Engineer: The target is a DUF6876 domain-containing protein from the Bacteroidota/Chlorobiota group: MNSAKEIKDNLNLFTGTEHYYQHPFGIMYTDGIKFLADSCACYWLIDAVASWQYDEKVKQEEFQVYKLKVNEDKSAILNIEDGNYNIIQTQEIDFTDFPLEEIQLWFTNNVLYLPSEH

The starting nanobody, numbered sequentially along its chain, is: ELQLVESGGGLVQAGGSLTVSCAASGDTVTFLLMGWSRQAPGKERELVAEIDDNGKTNYADTVKGRFTISRDNAKNTLYLQMNSLKPEDTAMYYCAAIVRSGRGNIGLHWGQGTQVTVSG

Backbone model:
């Protein structure tokens, strides 16, 4: 089991992507996102991004920022921003075992990235 | 909490037919999309069929003309009728739904899957 520090250190190594992976519901994601999902057991986060593309406000934004913050009680908040730091939607998560206190993901051109890969 | 439970999988001979179903239960939600995906051993999970809240369907090219997705709103049940089955259709079949809850949250929910095995 990788520690949170090991996961964070390895995330920094992803500065681009060799492969694009297709989510069944139409978004793509990078090598770095696949590593995150495997390491943190967080394919549900990719699912969340895919599902939010069915919201009219989120769908209209060409550049989307997803900020997950995990609270001490293992609840979490996923904020969705428009790239100008405006929160356009918020998802409350009752429970997660996501191993990091927070993570930021970018979505543009139908691809989900780690910021280091863009 | 919304739960999706698949049933109807099994062993069938090539050229045969099978219907799998997916029962949705739990909190009242608005279904924006429901669908079926499948995963064969050693392969990525792939879209099979989907149906939106207007009843519009979309199918993967590999199943067009052989598979039919439908939904019974009264029973909150999604169906996949699979005809002219081939060994390459062998996979775990997963139900999925994209829903909006009463609080406005959107979520994607997956079932646990039902195995379909096509012997040739």
């Amino acid at each position: 089991m990788n520690s949170a520090k090991e996961i964070k250190d390895n995330l920094n190594l992803f500065t681009g992507t060799e492969h694009y992976y297709q989510h069944p519901f139409g978004i793509m994601y990078t090598d770095g996102i696949k590593f995150l999902a495997d390491s943190c057991a967080c394919y549900w986060l990719i699912d969340a991004v895919a599902s939010w593309q069915y919201d009219e406000k989120v769908k209209q934004e060409e550049f989307q920022v997803y900020k997950l913050k995990v609270n001490e009680d293992k609840s979490a908040i996923l904020n969705i921003e428009d790239g100008n730091y405006n929160i356009i939607q918020t998802q409350e998560i009752d429970f997660t075992d996501f191993p990091l206190e927070e993570i930021q993901l970018w979505f543009t051109n139908n691809v989900l990235y780690l910021p280091s890969e863009h | 909490e919304l739960q999706l439970v698949e049933s109807g999988g099994g062993l069938v001979q090539a050229g045969g037919s099978l219907t799998v179903s997916c029962a949705a239960s739990g909190d009242t939600v608005t279904f924006l999309l429901m669908g079926w995906s499948r995963q064969a051993p050693g392969k990525e999970r792939e879209l099979v069929a989907e149906i939106d809240d207007n009843g519009k369907t979309n199918y993967a090219d590999t199943v067009k003309g052989r598979f039919t997705i439908s939904r019974d709103n009264a029973k909150n049940t999604l169906y996949l009728q699979m005809n002219s089955l081939k060994p390459e259709d062998t996979a775990m079949y997963y139900c999925a739904a994209i829903v909006r809850s009463g609080r406005g949250n959107i979520g994607l929910h997956w079932g646990q899957g039902t195995q379909v095995t096509v012997s040739g």

Analyst: All structures and binding outcomes here are computed predictions, not measurements.

Engineer: Does L108P weaken or strengthen the binder's grip?

Analyst: It weakens the predicted grip. Proline meets target Phe25 and Asp47 just as leucine does, so the contacts don't explain the loss, though its rigid ring may strain CDR3. Leucine stays.

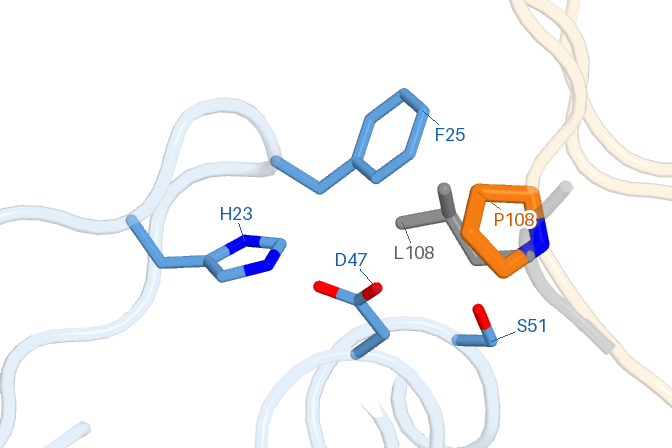
L108P near target Phe25 and Asp47, with the old side chain gray, the new one orange and target residues blue. In every panel, a dashed line is a polar contact in that particular model; only those that persist from model to model count as bonds in the text.

Engineer: Any binding penalty from I106V?

Analyst: None; it's a predicted bonus. The smaller CDR3 side chain trades target Ser51, Trp52 and Asp55 for Asp47 and Ala48. The loop seems to reseat, with binder Gly104 and Asn105 gaining hydrogen bonds to the target backbone. This becomes the working design.

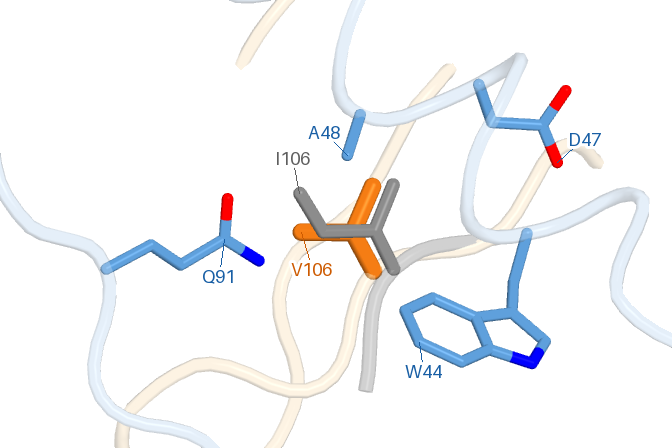
I106V overlaid on the new pose, with target Trp44, Asp47 and Ala48.

Engineer: Do G104N and N105G make the binder less effective?

Analyst: No, more effective in the prediction. Binder Gly104 bonds to target Gln91 and Glu92, whereas Asn104 rests against target Trp44 and hydrogen-bonds to Thr96 and the Phe95 backbone. Binder position 105 gives up its bonds to target Asp94 and Phe95, but binder Gly102 gains one to the latter. Both substitutions join the working design.

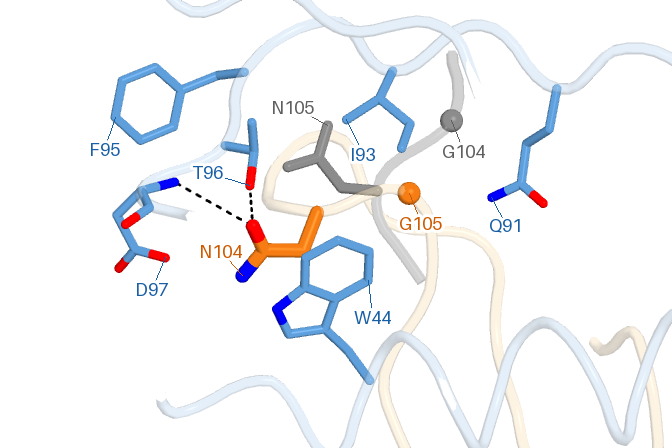
G104N and N105G overlaid on the new pose, with target Trp44, Phe95 and Thr96.

Engineer: Do I98E and N104D loosen or tighten the grip?

Analyst: They loosen it greatly in the model, leaving no reliable pose. Binder Ile98 normally lies against target Phe25, Asp47 and Ser51. Both substitutions add negative charge, which may be unwelcome on this aspartate-rich surface.

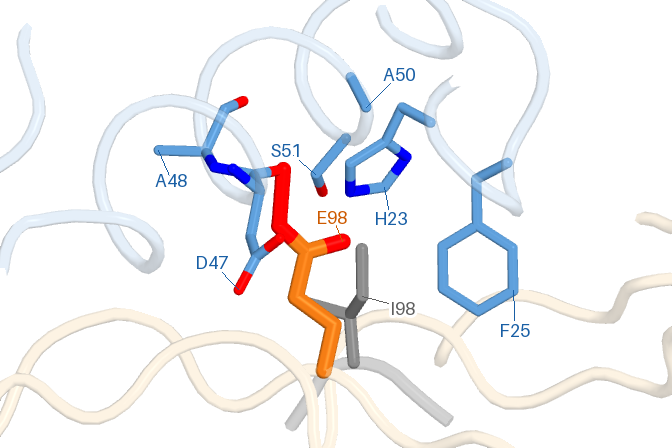
I98E with target Phe25, Asp47 and Ser51.

Engineer: Is there a penalty for L33F, N104R and G105R?

Analyst: Yes, a large predicted one, and the binder's placement is uncertain. In CDR1, Leu33 normally touches target Phe25 and Tyr54. Phenylalanine might crowd them, or the arginines might disrupt CDR3's hydrogen bonds.

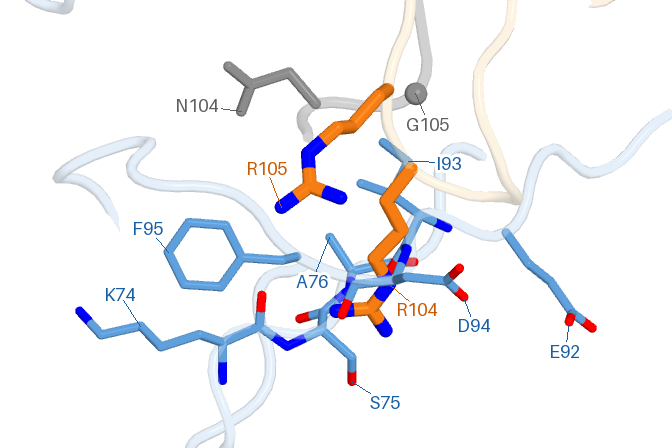
N104R and G105R overlaid on the earlier pose, with target Glu92, Asp94 and Phe95.

Engineer: Do L33D and L108Q render the binder less effective?

Analyst: Yes, far less, as modelled. Binder Asp33 puts a charge against target Phe25 and Tyr54, where leucine probably suits the rings better. Binder Gln108 hydrogen-bonds to target Asp47 but loses leucine's contact with Phe25.

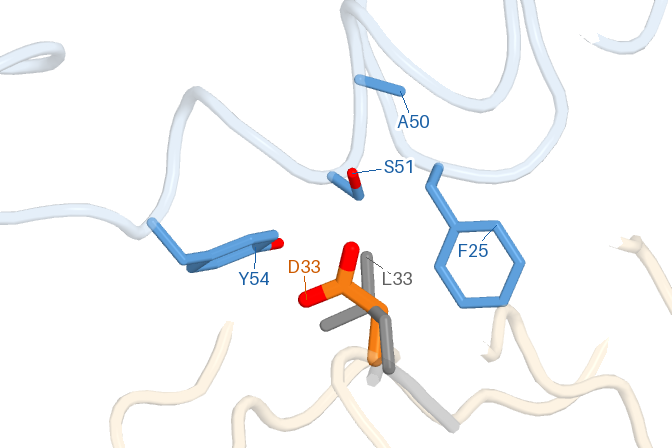
L33D with target Phe25 and Tyr54.

Engineer: What do K56M, A97I and L108R do to the grip?

Analyst: They sharply weaken the predicted grip. In CDR2, Met56 loses lysine's salt bridge to target Glu56, while binder position 97 still only grazes target Phe25. Binder Arg108 gains a salt bridge to target Asp47 but leaves Phe25, possibly a poor trade.

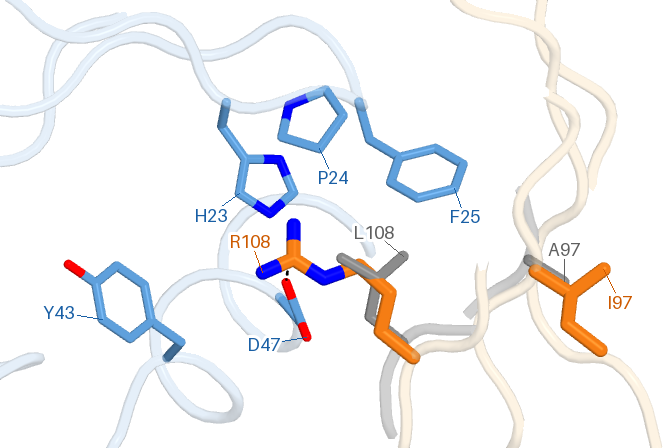
L108R and A97I with target His23, Phe25 and Asp47.

Engineer: Any cost to I98L, N104M and L108I?

Analyst: Yes, a heavy predicted cost, with no dependable pose. CDR3 positions 98 and 108, which normally meet target Phe25, stay hydrophobic but change branching. Methionine also lacks asparagine's hydrogen-bonding amide. Any of the three could be responsible.

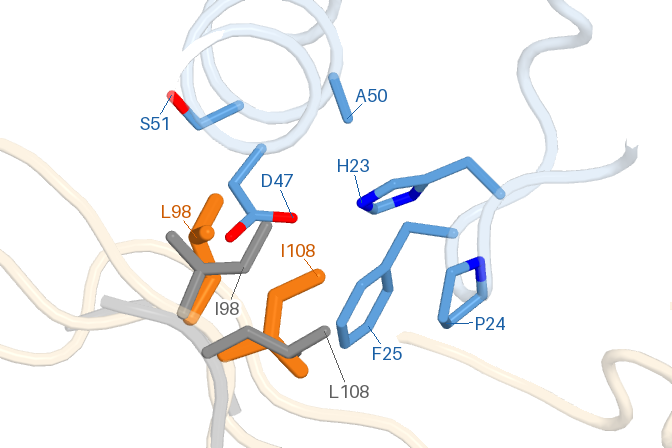
L108I and I98L overlaid on the earlier pose, with target Phe25, Asp47 and Ser51.

Engineer: Is the binder less effective with G35R and V106A?

Analyst: Yes, it is predicted to be much less effective. In CDR1, Gly35 hardly reaches the target, whereas arginine contacts target Pro24 and Phe25, perhaps displacing binder Leu47 and Glu50, which both lose that phenylalanine. Binder Ala106, shorter than valine, no longer reaches target Trp44.

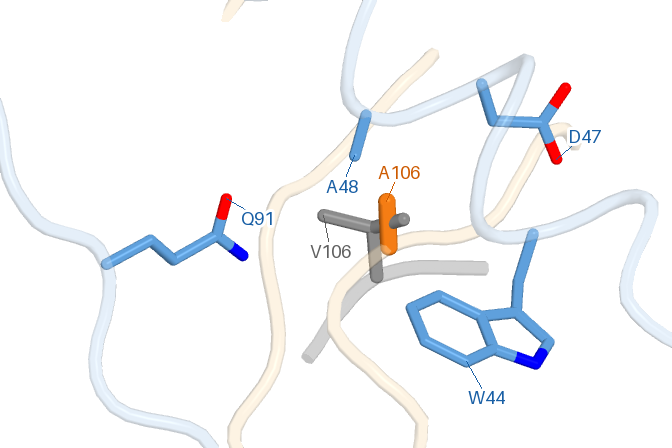
V106A with target Trp44, Asp47 and Ala48.

Engineer: Do L32K and N104I weaken or strengthen the hold?

Analyst: They greatly weaken the modelled hold. Binder position 32 loses only a glancing touch on target Ser51. Binder Ile104 loses asparagine's contacts with target Trp44, Phe95 and Thr96, and binder Gly102 also releases Phe95, suggesting that CDR3 slips.

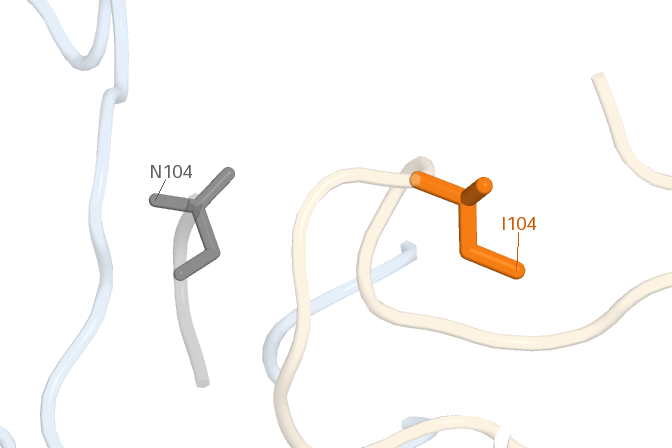
N104I overlaid on the new pose, with no target residue close enough to draw.

Engineer: Any penalty from G102F and N104Q?

Analyst: Yes, a large computed penalty, and the pose is unresolved. Both original residues make backbone hydrogen bonds with target Phe95, a close approach that larger side chains may obstruct.

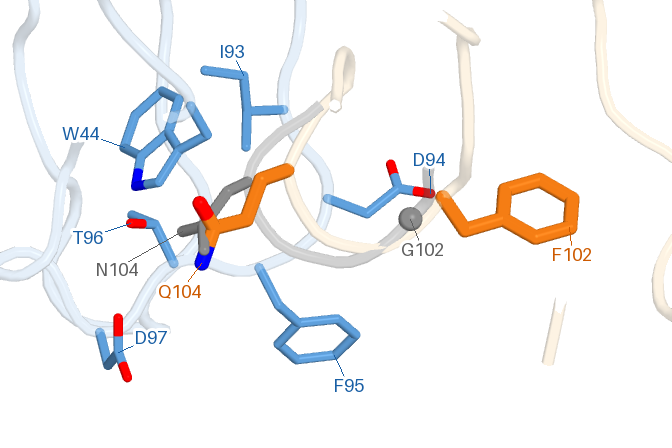
N104Q and G102F with target Trp44, Phe95 and Thr96.

Engineer: Do T57S and G107P make the binder less effective?

Analyst: Yes, far less in the prediction. They lose light contacts with target Tyr54 and Asp47, respectively, and the pose shifts, taking binder Asp52 and Lys56 off that tyrosine. Proline may forbid a CDR3 backbone shape that glycine allows.

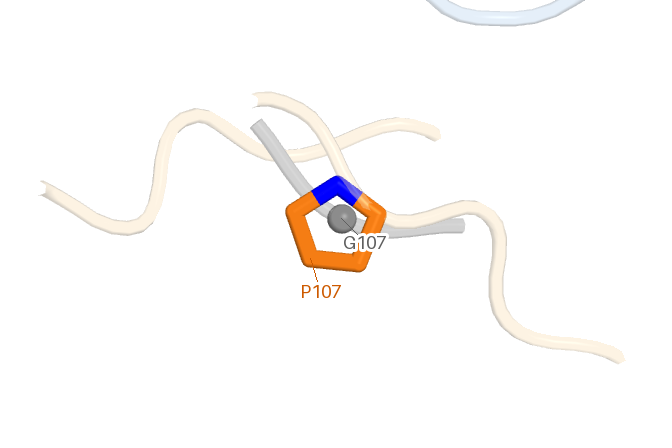
G107P overlaid on the new pose, with no target residue close enough to draw.

Engineer: Do M34Q, D53R and R100L loosen or tighten the grip?

Analyst: They tighten the predicted grip, though the contacts don't say why. Binder position 34 only brushes target Phe25, and binder positions 53 and 100 have no lasting contact before or after. Binder Lys56 even loses target Tyr54 and Glu56. All three enter the working design.

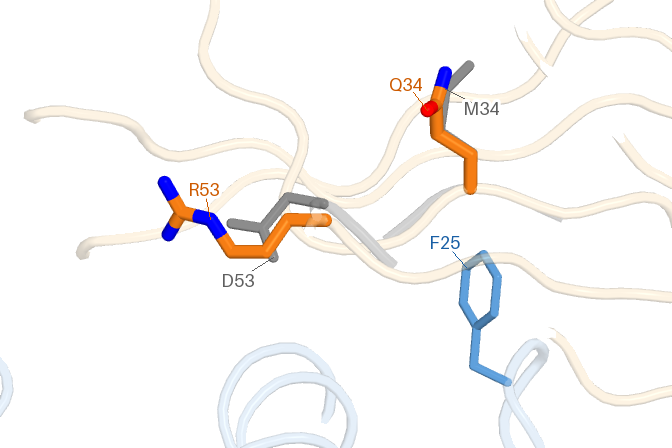
M34Q and D53R with target Phe25.

Engineer: Is there a binding cost to L33Y and N58L?

Analyst: Yes, a steep predicted cost, with no trustworthy pose. Tyrosine may be too bulky where binder Leu33 meets target Phe25 and Tyr54. In CDR2, leucine's side chain cannot replace the hydrogen bond from Asn58 to target Tyr54.

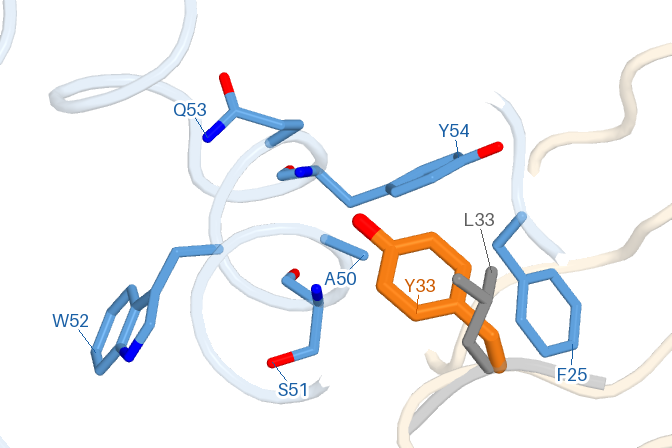
L33Y overlaid on the earlier pose, with target Phe25 and Tyr54.

Engineer: Does N104I alone render the binder less effective?

Analyst: Yes, far less, as modelled. Contacts with target Trp44, Phe95 and Thr96 disappear, as do binder Gly102's backbone bonds to target Asp94 and Phe95. This isolates position 104 and suggests that its small polar amide secures the surrounding loop.

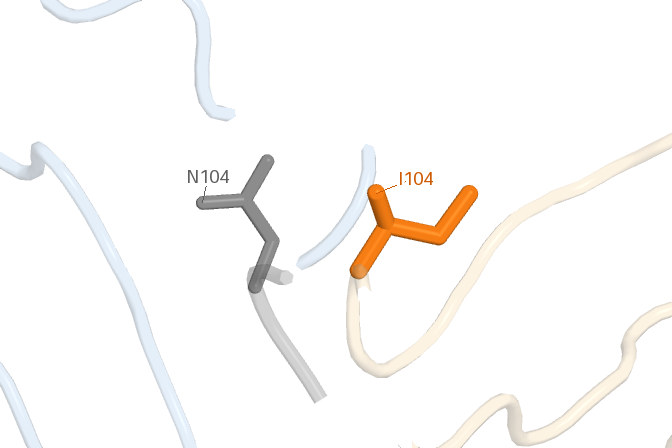
N104I overlaid on the new pose, with no target residue near enough to show.

Engineer: Do L33F and G102L weaken or strengthen the grip?

Analyst: They weaken the predicted grip. Binder Phe33 keeps target Phe25 and Tyr54 and adds Ser51, but binder Glu50 stops resting against that tyrosine. Binder Leu102 touches target Asp94 in place of glycine's backbone bond to it. The added bulk apparently fails to repay these losses.

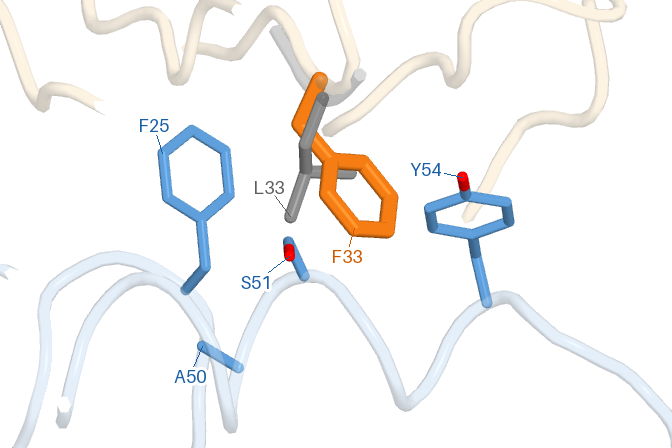
L33F with target Phe25, Ser51 and Tyr54.

Engineer: Any penalty from Q34W and I98Q?

Analyst: Yes, a large one in the model, which finds no convincing placement. Glutamine puts a polar group where binder Ile98 covers target Phe25. Binder position 34 scarcely meets the target, so tryptophan might instead disturb the nanobody's own packing.

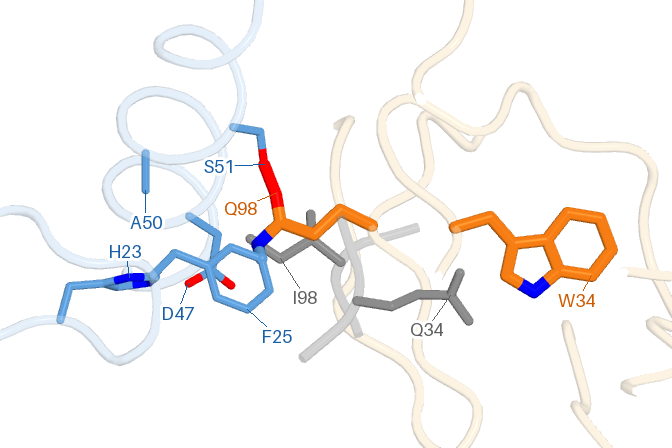
I98Q and Q34W with target Phe25, Asp47 and Ser51.

Engineer: Is the binder less effective with L32N, E50I and R103Y?

Analyst: Yes, far less, by prediction. Binder Asn32 hydrogen-bonds to target Ser51, which leucine leans against. However, Ile50 in CDR2 loses glutamate's hydrogen bond to target Tyr54, and Tyr103 in CDR3 loses arginine's salt bridge to target Asp97. Either polar link may matter.

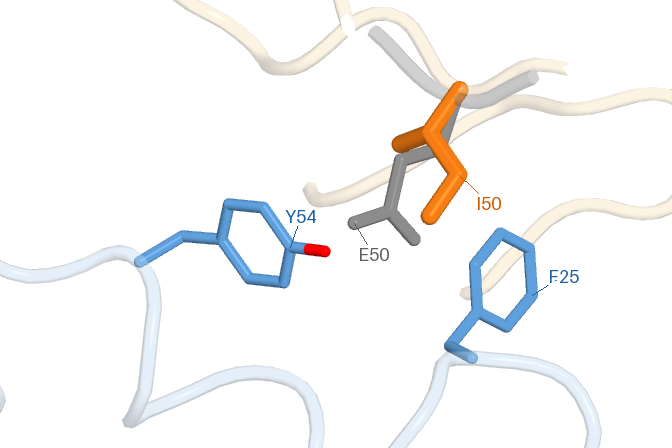
E50I with target Phe25 and Tyr54.

Engineer: Do I98L and N104Q loosen or tighten the hold?

Analyst: They greatly loosen the computed hold. Binder Leu98 keeps isoleucine's partners and adds target His23. Binder Gln104 still touches target Trp44 but bonds to Gln91 instead of Phe95 and Thr96, and binder Gly102 loses both backbone bonds. The longer amide may push the loop out of register.

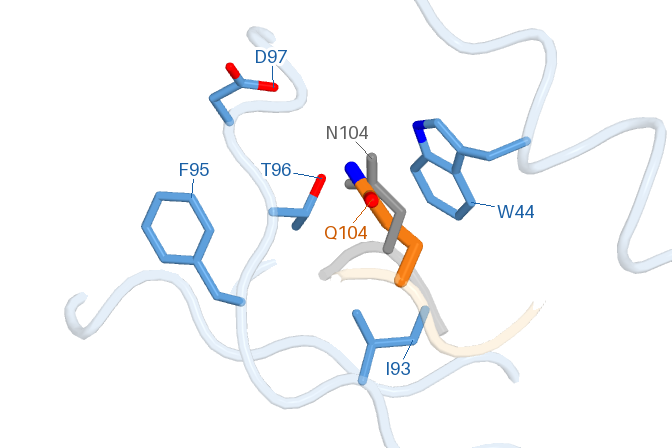
N104Q with target Trp44, Ile93, Phe95 and Thr96.

Engineer: Which design is best overall?

Analyst: The working design with M34Q, D53R, R100L, G104N, N105G and I106V, predicted to bind far better than the start: ELQLVESGGGLVQAGGSLTVSCAASGDTVTFLLQGWSRQAPGKERELVAEIDRNGKTNYADTVKGRFTISRDNAKNTLYLQMNSLKPEDTAMYYCAAIVLSGRNGVGLHWGQGTQVTVSG

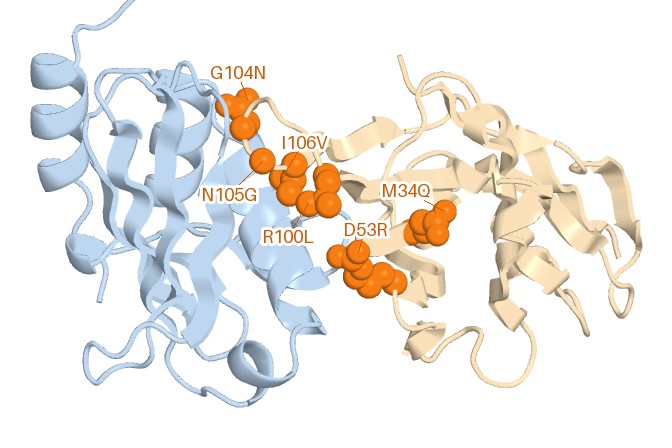
The final complex, with the target pale blue, the binder pale orange and side chains that differ from the start as orange spheres.

Engineer: What does this target want from a binder?

Analyst: The predictions favor medium-sized aliphatic side chains around target Phe25, supplied by binder Leu33, Leu47, Ile98 and Leu108, with binder Glu50 and Asn58 hydrogen-bonding to target Tyr54. They also favor a CDR3 that pairs with the backbone of target Asp94 and Phe95 through binder Gly102 and Asn104. Alongside, binder Arg103 meets target Asp97, and the compact binder Val106 fits against target Trp44, Asp47 and Ala48.

Single substitutions give the clearest support to binder Asn104, Val106 and Leu108, and every replacement of Asn104 accompanies a large predicted loss. Less certainly, since these changes come in combinations, the predictions disfavor charged or polar residues at binder positions 33, 98 and 108, aromatic rings at 33, bulk at 35 and 102, and proline at 107.